Side-chain swaps in a minibinder against a bacterial glycosyl transferase domain

The target was a bacterial protein containing a glycosyl transferase family 28 C-terminal domain.

Target sequence: MVTGGSKGAHSINMAVMKHLNQLLEMTQIIHITGEHDWEEIEKNTSQLPNELKKNYHAMPYLHDMGAALASADLVLSRAGASTLGEYPFFELPAILVPYPYAWRYQKVNADYLAERNAAIILQDELLKNELLSIIKDILMNENKRQSMKVAMKNLSDPNAADFIASQLVELAGEQPL

Starting binder, a 79-residue helical design: NEPLKKLARVAIKLLKKPLKKETRNKIISAAMAILKRQGLMSNKELREIFIDIKKGKISQKEIDDIIALLEQALKKLNQ

Here is the predicted structure of the unmutated complex.
Amino acid sequence: MVTGGSKGAHSINMAVMKHLNQLLEMTQIIHITGEHDWEEIEKNTSQLPNELKKNYHAMPYLHDMGAALASADLVLSRAGASTLGEYPFFELPAILVPYPYAWRYQKVNADYLAERNAAIILQDELLKNELLSIIKDILMNENKRQSMKVAMKNLSDPNAADFIASQLVELAGEQPL
Amino acid sequence: NEPLKKLARVAIKLLKKPLKKETRNKIISAAMAILKRQGLMSNKELREIFIDIKKGKISQKEIDDIIALLEQALKKLNQ
Repeated sequence: MVTGGSKGAHSINMAVMKHLNQLLEMTQIIHITGEHDWEEIEKNTSQLPNELKKNYHAMPYLHDMGAALASADLVLSRAGASTLGEYPFFELPAILVPYPYAWRYQKVNADYLAERNAAIILQDELLKNELLSIIKDILMNENKRQSMKVAMKNLSDPNAADFIASQLVELAGEQPL
Repeated sequence: NEPLKKLARVAIKLLKKPLKKETRNKIISAAMAILKRQGLMSNKELREIFIDIKKGKISQKEIDDIIALLEQALKKLNQ
């Protein structure tokens, strides 16, 4: 799964697009591009061979982020605040690319996970050259993936499920628990 | 884990109700997280559910299967 904030996705999107054929030969990709890059990405991916296109699920926005997170083996994203709650809850190994303009804030989030072996930090300026090898190393190494999943599980807020349950009850028009 | 049991019970209760598609899909997403954590669905099976959500094609049979698996998850969590 590939996702970024609405303004911070461009360098991630471009790096994924640079390596897209090689990536789609080894994995499926759920790619949430944001609105700004969507038209260009859609146009360029129309040129993919059909056998690779079936592995590529790109969209500008996703209402059901939880479904995508649940279905993923690996996430590539910015290091926003949701990475500390959602990725541990879904036990999801991460490649985190801190946003350059919010570097200190996102670096703190990324460092917290990386120091505990739950995520790999990839600098924004290294995306083009290092992304493919980092993804390949994680996807081809079952022991590394499992170690990162366990690390994420251990960082999960024990109350996250209770908070989610309360939100679902509110959305369904029920009384708060 | 009591919070996870609560989430499973809420998901079962709400999935049995007539709900708007968008609300129902959020509940299914929470259910998918529970089922993944309990080892009751593979990542391949979860991706199939995700694709069906995206296509607007989630069936009542798929919902009923998710409810049955959530009930199995509750039994495991109560052990």

The site included the target's helical stretches at G66–S71, P88–F90 and N159–A172, their flanking loops, and strand residues I30, H57 and M59. All structures and binding effects described here were computed, and none was measured.

1. Swapping K to E at position 6, L to K at 14 and A to S at 30 produced far looser predicted binding than the starting design, which remained the running best. In the binder's first helix, E6 lost the salt bridge to target D162, and K14 traded packing against target L168, A172 and E174 for a hydrogen bond to the L171 backbone. Binder S30 made no lasting contact. Lost charge pairing and hydrophobic cover probably both mattered.

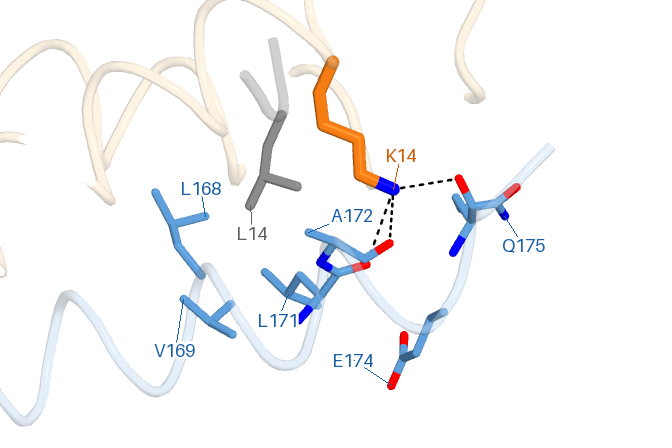
L to K at position 14 beside target L168, L171, A172 and E174, with the old side chain gray, the new one orange and target residues blue. Here and below, any dashes link polar atoms that lie close in one sampled model; the text goes by what most predictions agree on, which may be fewer bonds.

2. Bearing L to I at position 4, I to V at 27 and L to F at 46, the binder had essentially unchanged predicted strength, and the swaps were dropped. Binder I4 reached target A161 and F46 added target A70 to its S71 contact, while V27 drew back from target L168. Small gains and losses may have cancelled.

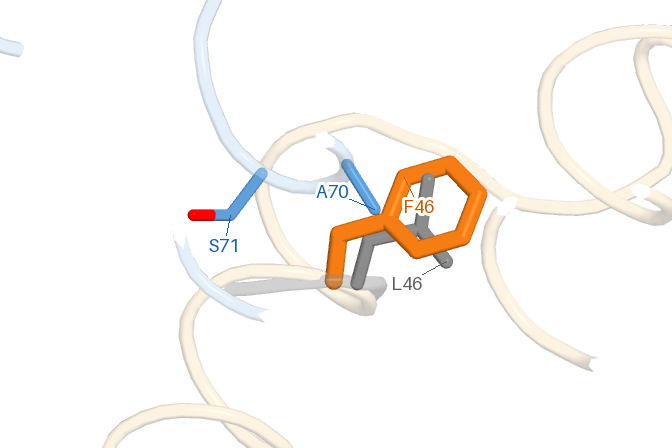
L to F at position 46, with target A70 and S71.

3. With K to Q at position 26, K to M at 36 and R to P at 47, the candidate ended up a far weaker predicted binder. No reliable complex emerged. The original residues had packed against target L171, hydrogen-bonded to the target backbone and paired with target D73, respectively. Proline may also have disturbed the binder's third helix.

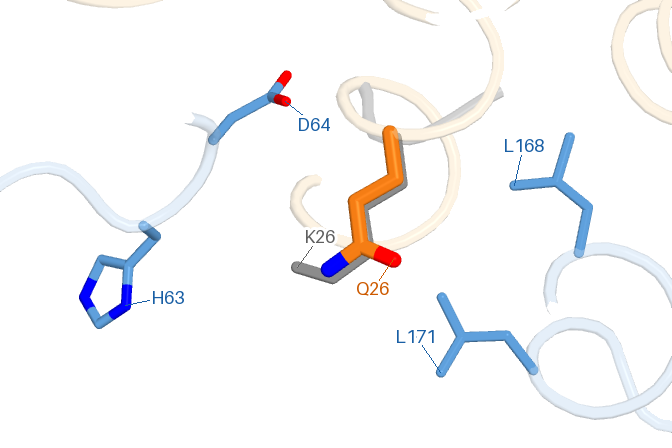
K to Q at position 26, with target L168 and L171.

4. The candidate with K to R at position 6, R to F at 47 and K to Q at 54 looked like a better binder in the model and became the running best. Binder R6 kept the salt bridge to target D162 and added hydrogen bonds to its backbone and to S166. Binder F47 gave up a salt bridge to target D73 but spread across Q28, I30, H57 and S71, while Q54 only grazed the target. Arginine's extra donors and the broad aromatic ring were both plausible contributors.

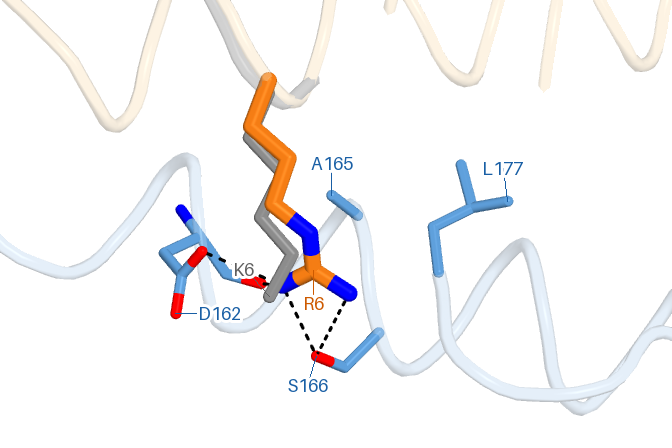
K to R at position 6, with target D162, A165 and S166.

5. Swapping K to R at position 20, T to I at 23 and M to L at 41 produced roughly equivalent predicted binding, leaving the running best in place. Binder loop positions 20 and 41 had no lasting target contact before or after. Binder I23 kept target L171 but lost A172, apparently at little cost.

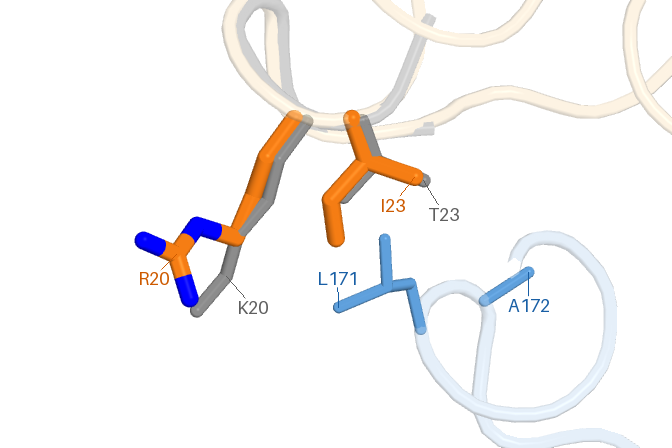
T to I at position 23 and K to R at 20, with target L171 and A172.

6. Bearing L to V at position 19, A to Q at 33 and K to E at 36, the binder was predicted to bind far less strongly. Binder V19 still touched target A172, and Q33 added a hydrogen bond to the target F89 backbone. Binder E36 paired with target K149 but lost the bonds to the A70 and A72 backbone, whose carbonyls need a donor that glutamate cannot supply.

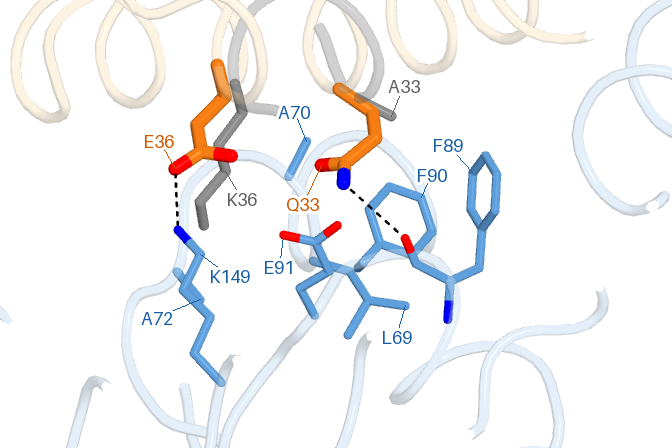
A to Q at position 33 and K to E at 36, with target A70, A72, F89 and K149.

7. With L to Y at position 4, L to F at 14 and Q to L at 54, the candidate ended up a weaker predicted binder. Binder Y4 gained target F89 and L54 gained target M59. However, F14 exchanged target L168 and E174 for V169, and the salt bridge from binder K17 to target E174 vanished, suggesting that the ring fitted less well than leucine.

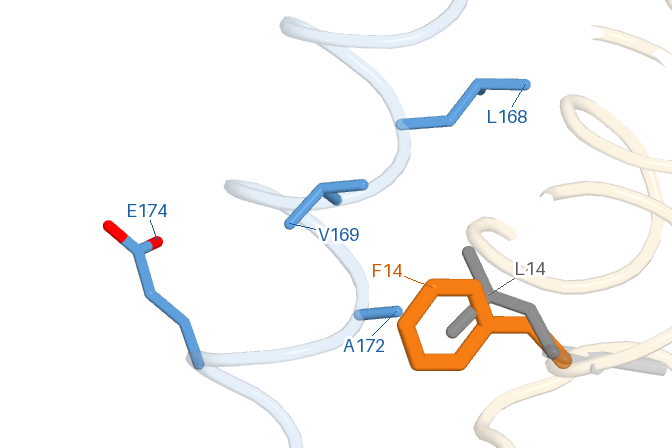
L to F at position 14, with target L168, V169, A172 and E174.

8. The candidate with P to V at position 3, L to Y at 14 and Q back to K at 54 looked like a much worse binder in the model. Its placement was too uncertain to assign contacts. Binder P3 had rested on target A161 and D162, and L14 on target L168, A172 and E174; disturbing both ends of the first helix may have unseated it.

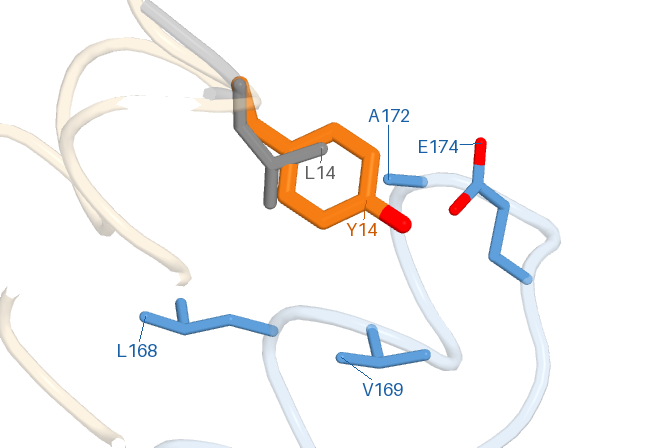
L to Y at position 14, with target L168, A172 and E174.

9. Swapping K to Y at position 26, K to I at 36 and R to N at 37 produced far looser predicted binding, without a dependable bound structure. The swaps removed three positive side chains from the second helix, including those that had bonded to the target backbone at A70, A72 and F89 and paired with E91. The shorter replacements at 36 and 37 probably could not stand in.

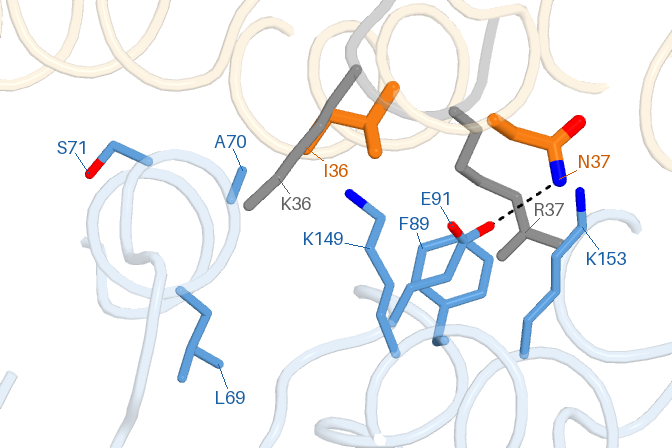
K to I at position 36 and R to N at 37, with target A70, F89 and E91.

10. Bearing L to Y at position 4, A to I at 33 and F to W at 50, the binder was expected to bind less strongly. Binder Y4 again reached target F89, I33 stayed on target F89 and F90, and W50 traded target L62 for H57 and M59. Binder R37 came near the like-charged target K153, a possible penalty, but the contacts gave no clear cause.

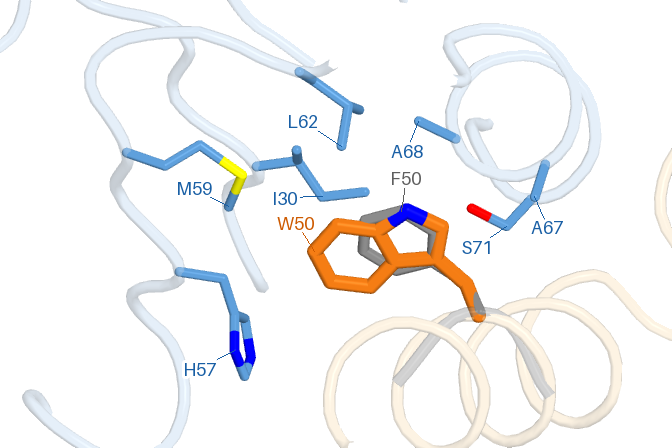
F to W at position 50, with target I30, H57, M59 and L62.

11. With I to V at position 27, I to M at 53 and E to T at 62, the candidate ended up a stronger predicted binder and became the running best. Binder M53 settled against target D64 and A67, which isoleucine had only brushed, and binder N25 also met target D64. Binder V27 kept target L168, while T62 stayed off the interface. Methionine's longer, flexible chain offered a likely explanation, though it was not tested alone.

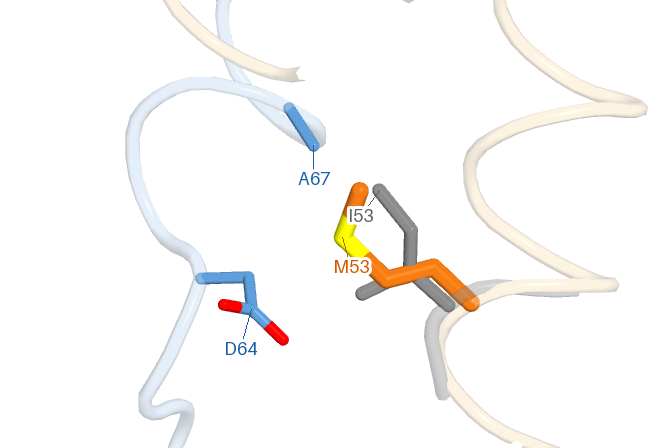
I to M at position 53, with target D64 and A67.

12. The candidate with P to K at position 3, L to Y at 19 and R to T at 37 looked like a far worse binder in the model. Binder K3 paired with target D162, but binder R6 lost some of its hold on that residue, perhaps through competition. Binder Y19 reached target E174 and P176, while T37 forfeited the target F89 backbone bond and E91 salt bridge.

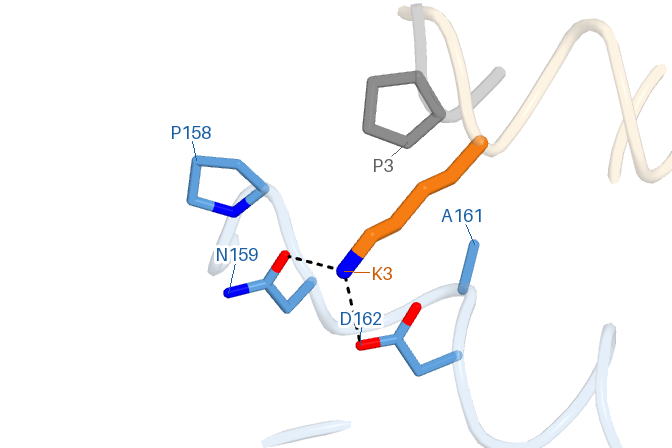
P to K at position 3, with target N159, A161 and D162.

13. Swapping L to M at position 4, F back to R at 47 and Q to E at 54 produced looser predicted binding. Binder M4 met target A161, but R47 kept only target S71 from the ring's broad footprint. Binder E54 bonded to the backbone of target D64 while approaching its negative side chain. Lost packing and repulsion could each have contributed.

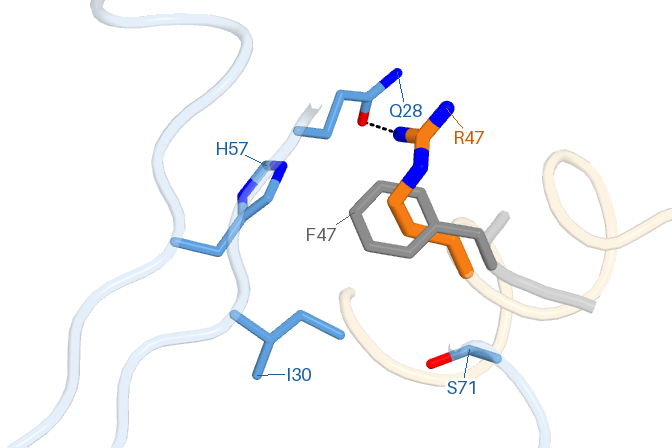
F to R at position 47, with target Q28, I30, H57 and S71.

14. Bearing L to R at position 7, N to G at 25 and L to W at 46, the binder was predicted to bind far less strongly, and no trustworthy complex was obtained. Binder L7 had lain on nonpolar target A161, I164 and A165, an unpromising home for a charge. Glycine may have loosened the second helix, and tryptophan may have crowded target S71.

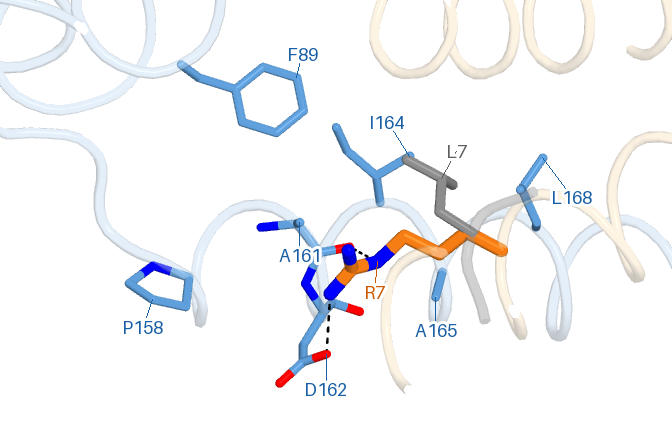
L to R at position 7, with target A161, I164 and A165.

15. With L to I at position 7, F to E at 47 and I to Y at 51, the candidate ended up a far weaker predicted binder. Binder I7 added target L168 and Y51 hydrogen-bonded to target H57. These gains apparently failed to offset E47 leaving target I30 and H57, and binder R6 losing its hydrogen bonds to target S166 and the D162 backbone.

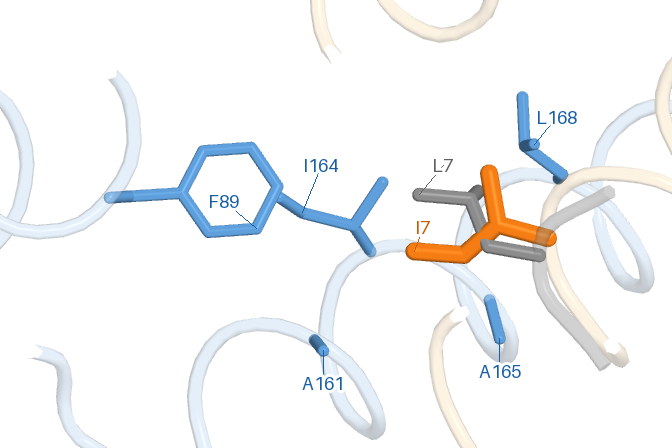
L to I at position 7, with target A161, I164, A165 and L168.

16. The candidate with L to M at position 7, S to N at 29 and F to Y at 47 looked like a much worse binder in the model. Binder M7 exchanged target A165 for F89, while N29 and Y47 kept their contacts and added hydrogen bonds to target D64 and H57, respectively. Binder N25, V27 and M53 lost packing, but the contacts did not fully explain so large a fall.

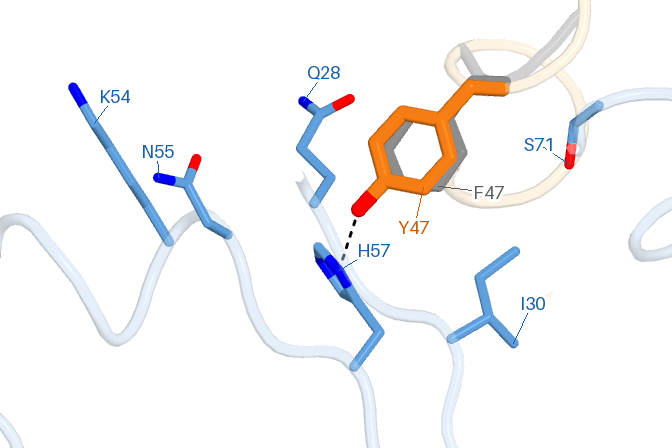
F to Y at position 47, with target Q28, I30, H57 and S71.

17. Swapping N to H at position 43, F to T at 47 and I to N at 51 produced looser predicted binding. Binder H43 bonded to the target S71 backbone instead of D73. The small, polar T47 and N51 largely withdrew from the target's strands, probably leaving I30 and H57 less well covered.

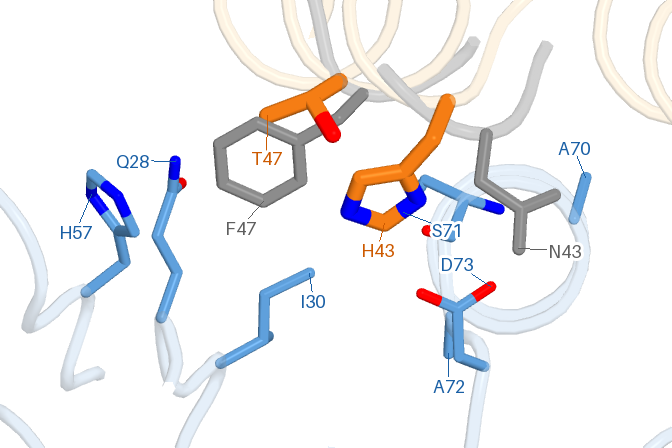
F to T at position 47 and N to H at 43, with target I30, H57, S71 and D73.

18. Bearing L to V at position 14, A to G at 33 and K to F at 36, the binder was expected to bind far less strongly. Binder V14 retained only target A172, and G33 scarcely reached target F89 and F90. Binder F36 lay against target E91, unable to replace lysine's backbone bonds. All three losses plausibly contributed.

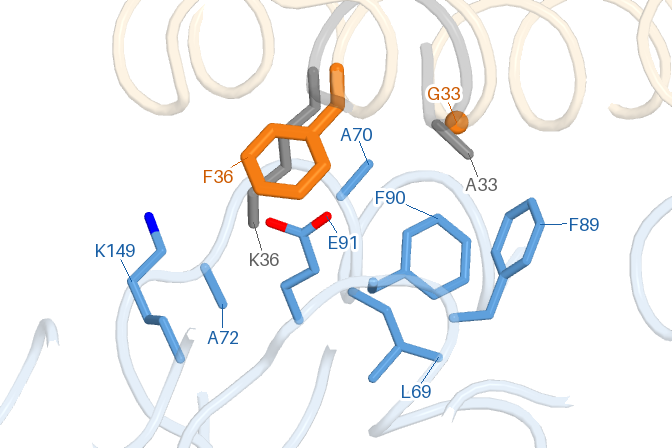
K to F at position 36 and A to G at 33, with target A70, A72, F89, F90 and E91.

The best design overall was candidate 11, which also carried the swaps of candidate 4. It had a confidently modelled interface and was predicted to bind far better than the start.

Final binder: NEPLKRLARVAIKLLKKPLKKETRNKVISAAMAILKRQGLMSNKELFEIFIDMQKGKISQKTIDDIIALLEQALKKLNQ

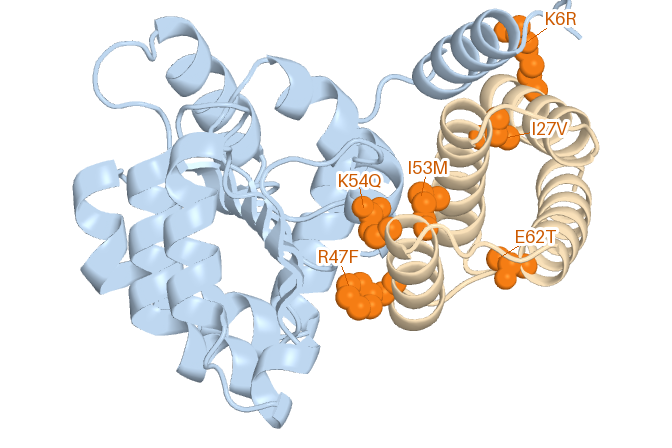
The final complex, with the target pale blue, the binder pale orange and side chains that differ from the start as orange spheres.

Because swaps came in groups, preferences at single positions remained inferences. Against the target's C-terminal helix, the predictions favored leucines at binder positions 7 and 14, with R6 addressing target D162 and S166. In the binder's second helix, they favored a small A33 against target F89 and F90, and long, positive donors at 36 and 37 for the target backbone and E91. In the third, they favored phenylalanines at 47 and 50 over target I30 and its neighbours, and methionine at 53 against target D64 and A67. Predicted binding fell whenever binder L7, L14, K36, R37 or F47 was replaced, even conservatively. The patterns to avoid were charges on nonpolar patches, acids near target D64 or D162, and new hydrogen bonds gained at the expense of existing packing.